# Antibody edits against a bacterial RecB-like nuclease

The target is a putative bacterial nuclease of the restriction endonuclease-like (RecB) superfamily.

Target sequence: MTTLIPAPDGSYVSLLAELKERIRAARLKAAVAVNQELITLYWSIGRDILARQAAEGWGARVIDRLAADLGRDFPEMTGLSPRNLKYIRAFAEAFPNEEIVQQLVAHLPWGHNVKLIEMLKDSEERLWYAR

Starting antibody Fv: VH: EVQLVQSGAEVKKPGSSVKVSCKASGGDFLEAFISWVRQAPGQGLEWMGAILPLFDHANYAQKFQGRVTITADESTSTAYMELSSLRSEDTAVYYCARSEDPDYRLEYWGQGTLVTVSS VL: NFMLTQPHSVSESPGKTVTISCTRSSGKIEYFYIQWYQQRPGSAPTTVIYEADKRASGVPDRFSGSIDSSSNSASLTISGLKTEDEADYYCQSTEGVGTRRIFGGGTKLTVL

In silico complex, binder last:
């Protein structure tokens, strides 16, 4: 379209500005929600690993096998490497209470949430953090 | 390149406490697991505990539970081991060592700190 | 807790092969990492074998590691033995929950 009309008089410019801000806010909120769900998922995986180590005597080589099997089935998820599963286990061990984890994730500053995601190396679940 | 530099030798009385420092340089301090390992004269290596600074989470060997406290200070990239209620059998060289995860090899070692407990 | 049992000492002549055993008292050894450290007097330990059979950087290929599931043991094997191999050798493993590390009692290797 090479023949767009000029911006109309009146409220057009203010409406456009409001719509842009509304879209940006909605995208940020969605990114925050995805990060919170991902951290909660990783925590739950860590709880399951700890439980199997206690009940079935799993060691680190079993965790290495689990990472390989998960990586085969979910190649798009880069955060399930052997090292990241051990960090996920350490996270779950450090914070064993689910209610505390939910509160921690809900109140983390945006920068801390990004750091946790980068350490878990799940770049496909990170959304751009605006600005 | 990772380096671990420990505080100097100490002479302590029985019943007192000692706090040994381990300053890390190179690598990412938050992601490191810092272990403390001691060795009494003529004896083997004995793991005391470790910390992951990222989560401020320490684990201890059962033998030292209640007497050892391991902490980390991110702002100085320094880990600490404090051993209380010292006895003569606590005379040892105390090492800090770094690994990438809690199960991986202890790849980098500090120079050791001799702690002598004598009356 | 589990224990790692090593022979107290081993000796062998230069050029020969020596094997140091490390037996885990409970838990299947193949489920865990096994590391081997070398320590000379007055020095901090250094890694020679990690993950049971991988050589650390700079370690000669005459050093090798293995696992025997039937005896629940790991082995450090040094072929072409040299006088510079004289040292104390420690195996090390972990328990799963709590991620505690345990060292074997150590083996003094003498090269005669």
């Amino acid at each position: 379209m090479t023949t767009l009309i000029p911006a109309p008089d009146g409220s057009y410019v203010s409406l456009l500005a409001e719509l842009k801000e509304r879209i940006r806010a909605a995208r940020l909120k969605a990114a925050v929600a995805v990060n919170q769900e991902l951290i909660t998922l990783y925590w739950s995986i860590g709880r399951d690993i700890l439980a199997r180590q206690a009940a079935e005597g799993w060691g680190a080589r079993v965790i290495d096998r689990l990472a390989a099997d998960l990586g085969r089935d979910f190649p798009e998820m880069t955060g399930l490497s052997p090292r990241n599963l051990k960090y996920i286990r350490a996270f779950a061990e450090a914070f064993p209470n689910e209610e505390i984890v939910q509160q921690l994730v809900a109140h983390l500053p945006w920068g801390h949430n990004v750091k946790l995601i980068e350490m878990l190396k799940d770049s496909e679940e990170r959304l751009w953090y605006a600005r | 390149e990772v380096q671990l530099v420990q505080s100097g030798a100490e002479v302590k009385k029985p019943g007192s406490s000692v706090k040994v420092s381990c300053k890390a340089s190179g690598g990412d301090f938050l992601e490191a697991f810092i272990s403390w390992v001691r060795q009494a004269p003529g004896q083997g290596l004995e793991w005391m505990g470790a910390i992951l600074p990222l989560f401020d989470h320490a684990n201890y060997a059962q033998k030292f539970q209640g007497r050892v406290t391991i902490t980390a200070d991110e702002s100085t990239s320094t880990a600490y081991m404090e051993l209380s209620s010292l006895r003569s059998e606590d005379t040892a060289v105390y090492y800090c060592a770094r690994s990438e995860d809690p199960d991986y090899r202890l790849e980098y070692w500090g120079q050791g700190t001799l702690v002598t407990v004598s009356s | 807790n589990f224990m790692l049992t090593q022979p107290h000492s081993v000796s062998e002549s230069p050029g020969k092969t020596v094997t140091i055993s490390c037996t885990r008292s409970s838990g299947k050894i193949e489920y865990f990492y096994i590391q081997w450290y070398q320590q000379r007097p007055g020095s901090a330990p250094t890694t020679v074998i990690y993950e049971a059979d991988k050589r650390a950087s700079g370690v000669p290929d005459r050093f090798s590691g293995s696992i025997d599931s039937s005896s629940n043991s790991a082995s450090l094997t040094i072929s072409g033995l040299k006088t510079e191999d004289e040292a104390d050798y420690y195996c090390q493993s972990t328990e799963g929950v709590g991620t505690r590390r345990i060292f074997g009692g150590g083996t003094k290797l003498t090269v005669l």

All structures and binding effects here are computed predictions, not measurements.

## The CDR3 loops near R89 and E93

The first step, H:D103->T, is predicted to be strongly deleterious. (H: and L: mark the antibody's heavy and light chains, each numbered sequentially; target residues have no prefix.) In CDR-H3, H:D103 rests against A60 and forms a salt bridge with R89. Threonine has no charge to offer the arginine, which may be why the variant cannot be placed reliably on the target. The starting design remains the running best.

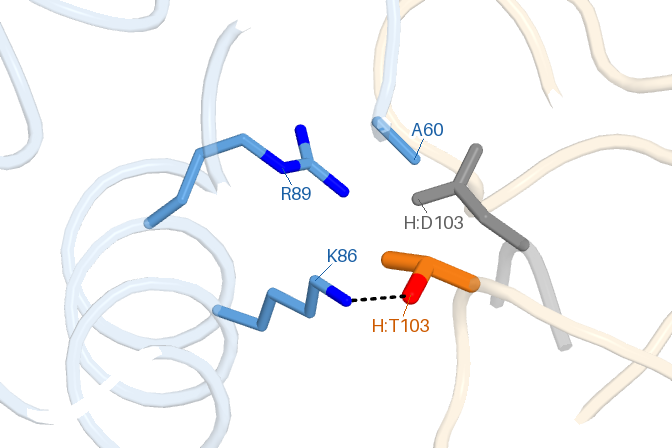
H:D103->T beside A60, K86 and R89, with the old side chain gray, the new one orange and target residues blue. Dashes in these pictures mark polar contacts in a single prediction; the text counts only contacts that most of the models share.

L:T99->E is predicted to be neutral and is not kept. This CDR-L3 threonine only grazes R89 and E93. Glutamate brings a like charge close to E93, while L:G96 gains a backbone hydrogen bond to Q53, and the two effects may cancel.

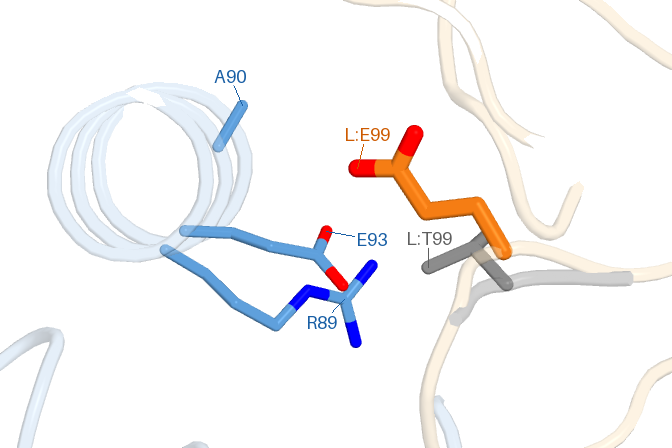
L:T99->E with R89, A90 and E93.

## CDR-L1 beside D64

For L:Y33->M, the prediction is deleterious. The tyrosine lies against A60, R61 and D64 and hydrogen-bonds to D64. Flexible methionine has neither a ring nor a hydrogen-bond donor, and no dependable binding arrangement emerges.

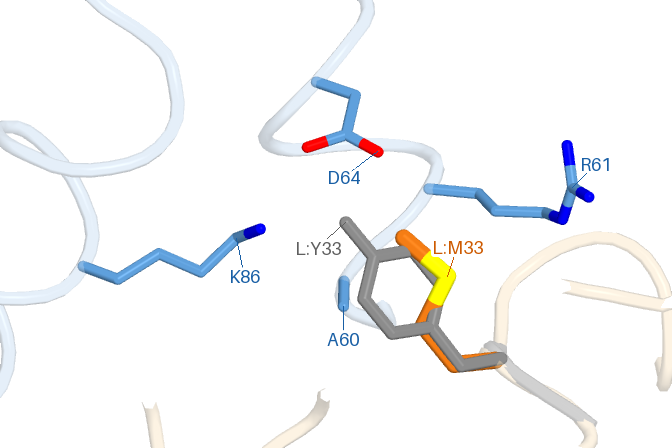
L:Y33->M, overlaid on the earlier design's pose, with A60, R61, D64 and K86.

L:Y33->H is predicted to be neutral, so tyrosine stays. Histidine gives up the packing against A60 and D64 but still touches R61 and hydrogen-bonds to D64. Set beside methionine, this suggests that a ring able to donate a hydrogen bond supplies most of what the position needs.

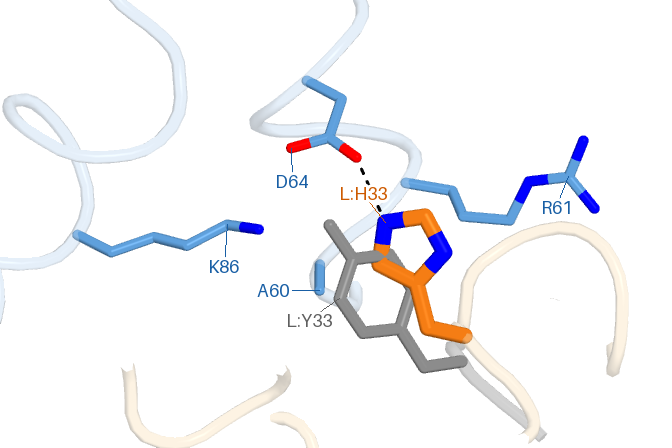
L:Y33->H with A60, R61, D64 and K86.

## Loops across the target's helices

The next step pairs H:D103->Y with L:G96->R and is predicted to be strongly deleterious. Tyrosine removes the charge that paired with R89, and arginine adds bulk and positive charge where glycine only brushed Q53, W58 and R89. Either could hurt, and the modelled complex is too uncertain to show new contacts.

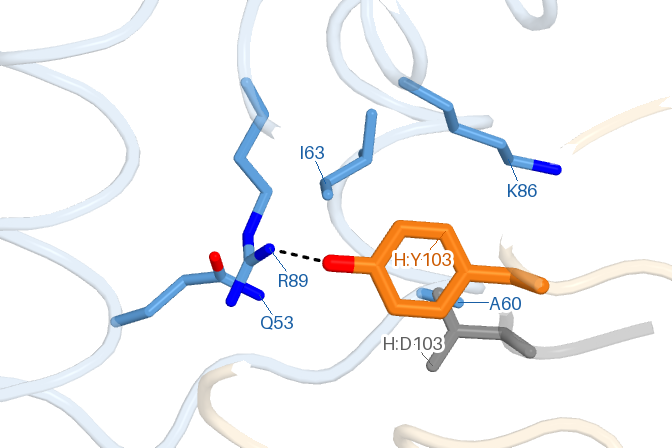
H:D103->Y with Q53, A60, I63, K86 and R89.

Together, H:D103->S and L:G98->F are predicted to be deleterious. Serine cannot preserve the R89 salt bridge, and phenylalanine may distort the loop where L:G98 makes a backbone hydrogen bond to E93. No trustworthy placement results, and the two effects cannot be separated.

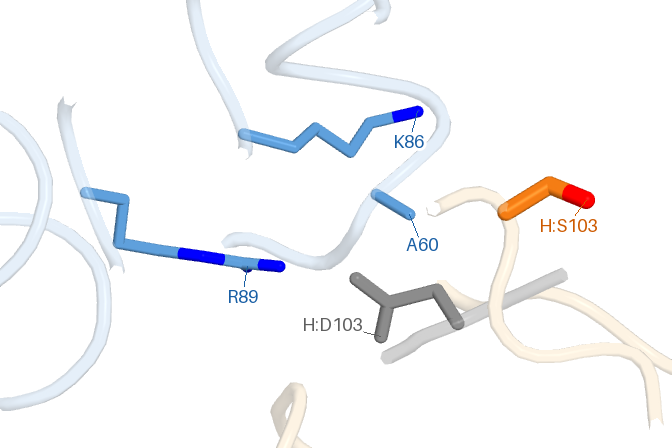
H:D103->S, overlaid on the earlier design's pose, with A60, K86 and R89.

Combining H:F55->N with L:Y31->M is predicted to be strongly deleterious. H:F55 in CDR-H2 covers a hydrophobic patch of A90, F91, A94 and F95, a poor match for small, polar asparagine. L:Y31 leans on V62 and makes backbone-to-backbone hydrogen bonds with G59, A60 and R61. Methionine could in principle keep those bonds, but the ring may help position them. The variant's own contacts are unresolved.

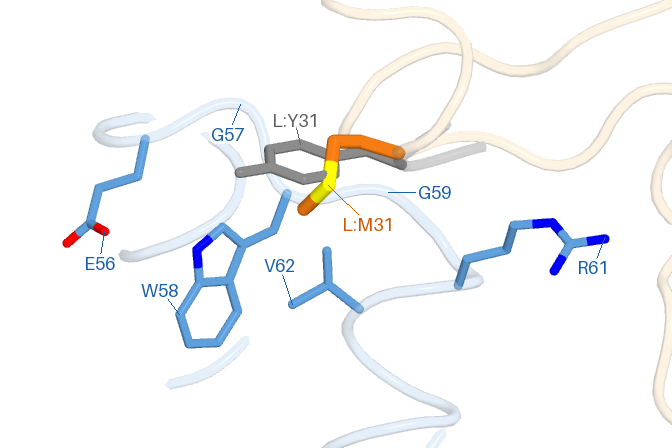
L:Y31->M, overlaid on the earlier design's pose, with E56, G57, W58, G59, R61 and V62.

H:E31->D with L:Y33->V also gives a deleterious prediction. H:E31 in CDR-H1 has a salt bridge with R83, a backbone hydrogen bond to Y87 and contact with M119; aspartate keeps the charge with less reach. Valine, like methionine earlier, offers D64 no side-chain hydrogen bond. That loss might suffice, but the pose is uncertain and neither edit is tested alone.

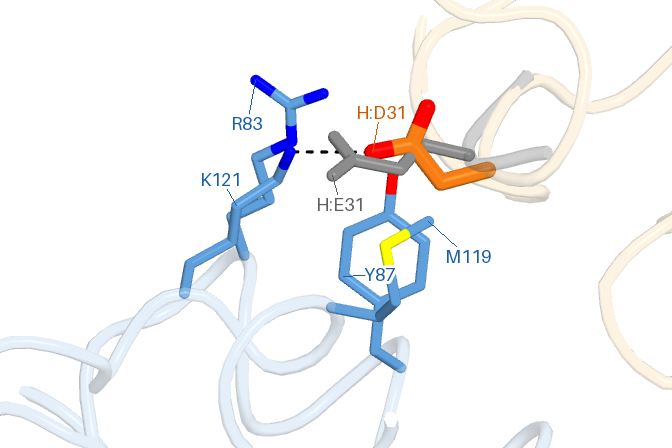
H:E31->D with R83, Y87, M119 and K121.

## CDR-H3 facing K86 and R89

H:D101->R is predicted to be strongly deleterious. The aspartate sits against K86 and forms a salt bridge with it. Arginine probably turns that attraction into repulsion, and the antibody no longer finds a well-defined position.

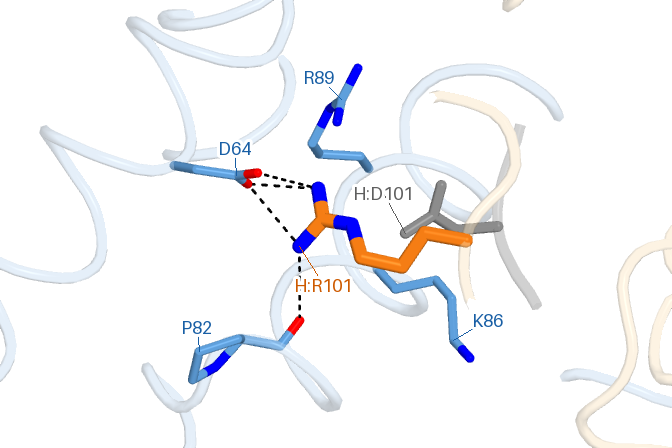
H:D101->R with D64, P82, K86 and R89.

The step joining H:F33->Y and H:D103->R is predicted to be strongly deleterious as well. The first edit merely adds a hydroxyl to a ring that contacts Y87, whereas the second reverses the charge facing R89. The reversal is the likelier cause, though there is no reliable structure to confirm it.

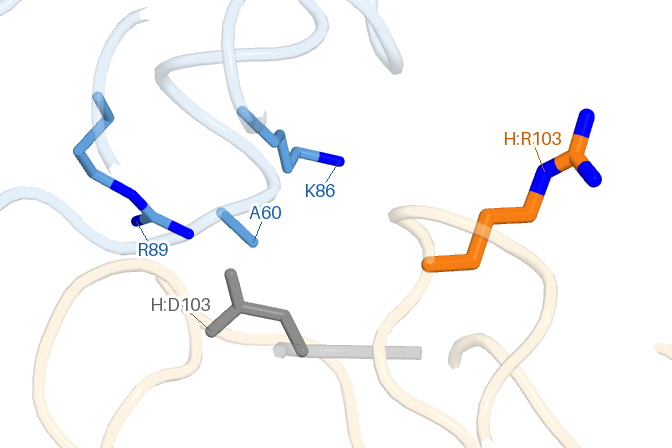
H:D103->R, overlaid on the earlier design's pose, with A60, K86 and R89.

On its own, H:D103->Y is predicted to be deleterious. Again R89 loses its acidic partner and the placement becomes doubtful. The penalty is milder than when L:G96->R accompanied it, suggesting that the arginine carried its own cost. The running best is still the starting design.

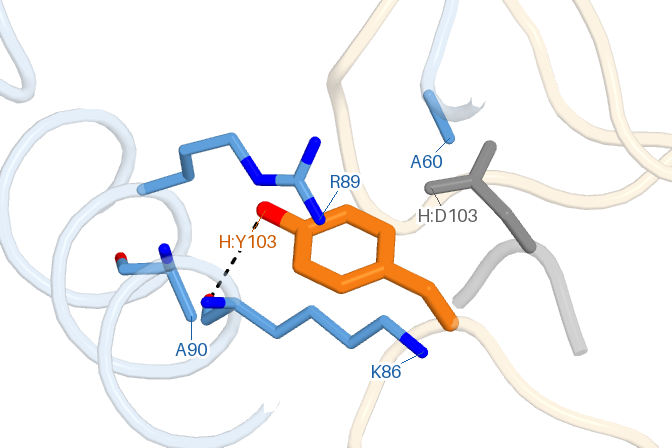
H:D103->Y with A60, K86, R89 and A90.

## Around Y87, K86 and the G57 loop

H:E31->L together with L:G96->S is predicted to be beneficial, and both edits enter the running best. Leucine gives up the R83 salt bridge and the M119 contact, keeps the backbone hydrogen bond to Y87, and settles against Y87 and S123. Serine, where glycine hardly reached the target, contacts Q53 and G57, makes a backbone hydrogen bond to Q53, and bonds to the backbone of G57 and W58. H:Y104 also gains a hydrogen bond to D64. The benefit could come from either edit or both.

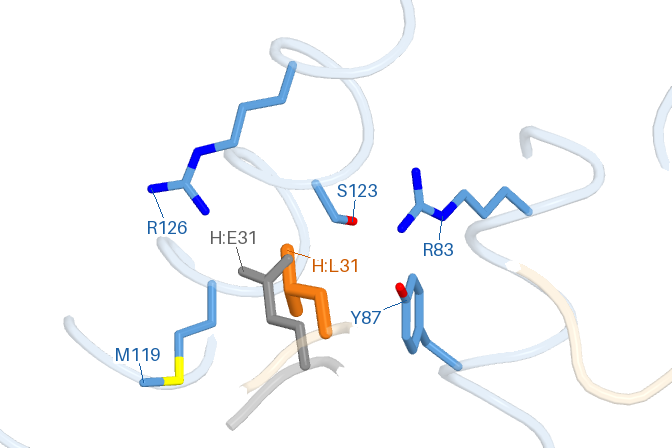
H:E31->L with R83, Y87, M119, S123 and R126.

Next, H:Y104->N is predicted to be beneficial and is carried forward. The tyrosine's bond to D64 disappears, and asparagine makes no lasting contact with the target. Elsewhere, H:F55 picks up contact with A94, as in the starting design, and L:Y33 touches and hydrogen-bonds to K86, while L:S96 loses its bonds to G57 and W58. These mixed changes do not clearly explain the gain.

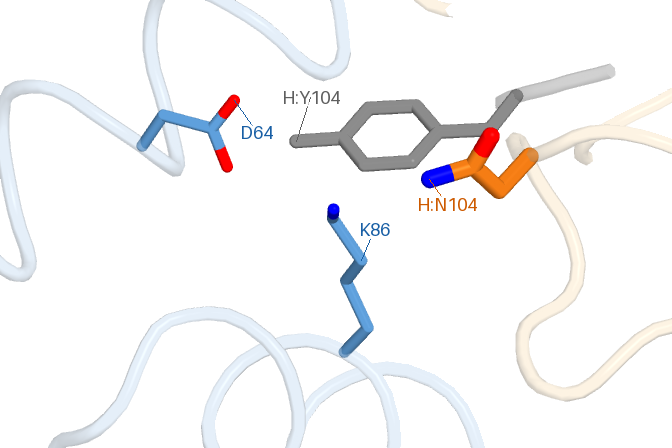
H:Y104->N with D64 and K86.

For H:F33->W with H:D103->E, the prediction is beneficial, making this the running best. Tryptophan keeps the Y87 contact with a broader ring. Glutamate still touches A60 and now forms salt bridges with both K86 and R89, plausibly because it retains the charge and reaches farther. L:S96 recovers its bonds to G57 and W58, while L:Y33 leaves K86 and H:D101 stops packing against it. Neither edit can be credited alone.

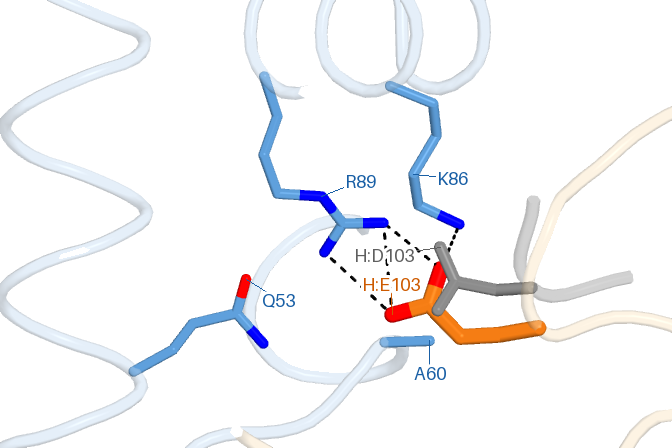
H:D103->E with Q53, A60, K86 and R89.

## The light chain along Q53 to R61

L:F32->V combined with L:S96->F is predicted to be deleterious and is dropped. Valine loses the ring's packing against W58 and G59, making a backbone hydrogen bond to R61 instead. L:F96 still touches Q53 and G57 but lacks serine's hydroxyl, and the bonds to the G57 and W58 backbone vanish. Added packing of H:L54 against M119 and H:E103 against K86 apparently does not compensate.

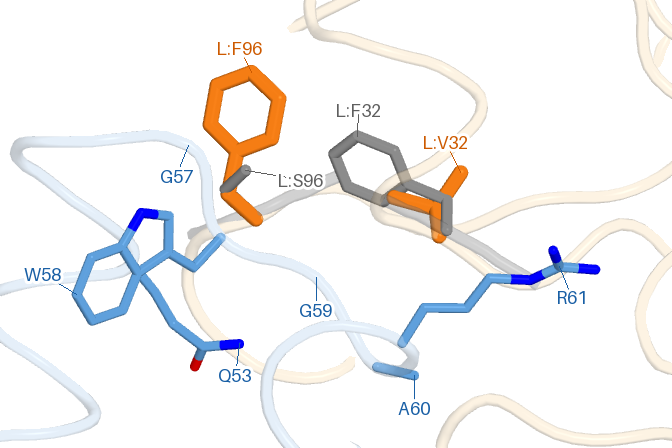
L:S96->F and L:F32->V with Q53, G57, W58, G59, A60 and R61.

L:E30->D with L:E51->D is predicted to be neutral, leaving the running best unchanged. L:D30 makes a backbone hydrogen bond to R61, which glutamate only skimmed. In CDR-L2, L:E51 had a backbone hydrogen bond to R61 and lay near the like-charged D64; L:D51 forms a salt bridge with R61 instead. H:L54 also meets M119, and L:Y33 bonds to K86. The contacts look favorable and do not explain the lack of gain.

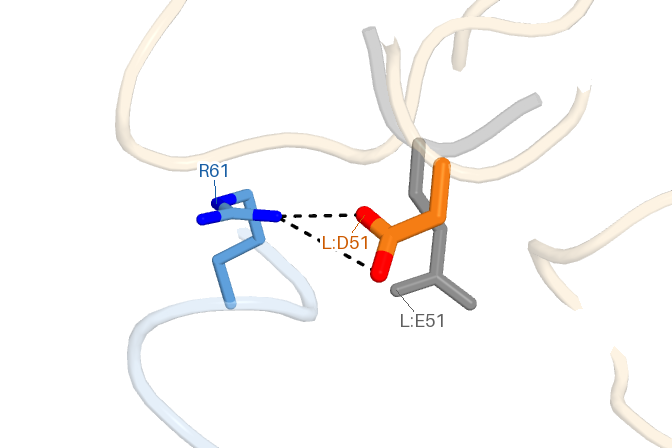
L:E51->D with R61.

## The whole interface

The best design overall carries H:E31->L, H:F33->W, H:D103->E, H:Y104->N and L:G96->S. Together these edits are predicted to be strongly beneficial relative to the start, although the interface is modelled with only moderate confidence.

Final sequence: VH: EVQLVQSGAEVKKPGSSVKVSCKASGGDFLLAWISWVRQAPGQGLEWMGAILPLFDHANYAQKFQGRVTITADESTSTAYMELSSLRSEDTAVYYCARSEDPENRLEYWGQGTLVTVSS VL: NFMLTQPHSVSESPGKTVTISCTRSSGKIEYFYIQWYQQRPGSAPTTVIYEADKRASGVPDRFSGSIDSSSNSASLTISGLKTEDEADYYCQSTESVGTRRIFGGGTKLTVL

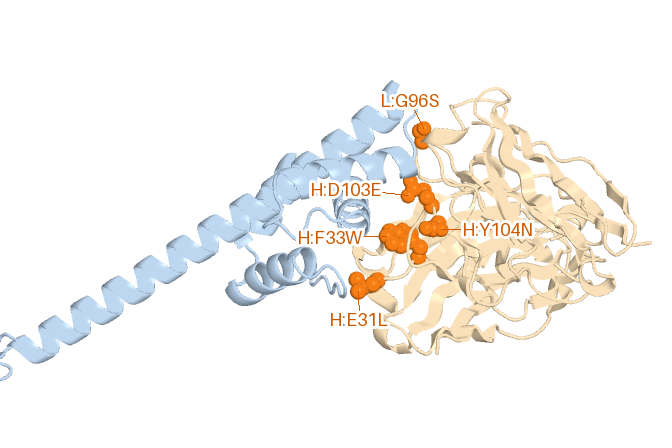
The final complex, with the target pale blue, the antibody pale orange and side chains that differ from the start as orange spheres.

Most clearly, the predictions favor an acidic CDR-H3 against the target's basic residues: H:D101 pairs with K86 and H:E103 with K86 and R89, while the untested H:E100 pairs with R83. Nearby they favor hydrophobic side chains, with H:L31, H:W33 and H:L52 around Y87 and H:F55 on the patch from A90 to F95, though this rests on modelled contacts and paired edits. At H:104, asparagine is preferred to tyrosine despite making no steady contact.

On the light chain, the predictions favor a hydrogen-bonding ring, tyrosine or histidine, at L:33 facing D64. Paired edits also point to aromatics at L:31 and L:32 along W58 to V62, and to a small polar residue at L:96 that can bond to the target's backbone. They disfavor removing or reversing the negative charge facing K86 and R89, replacing these light-chain rings with aliphatic side chains, and putting bulky residues at L:96.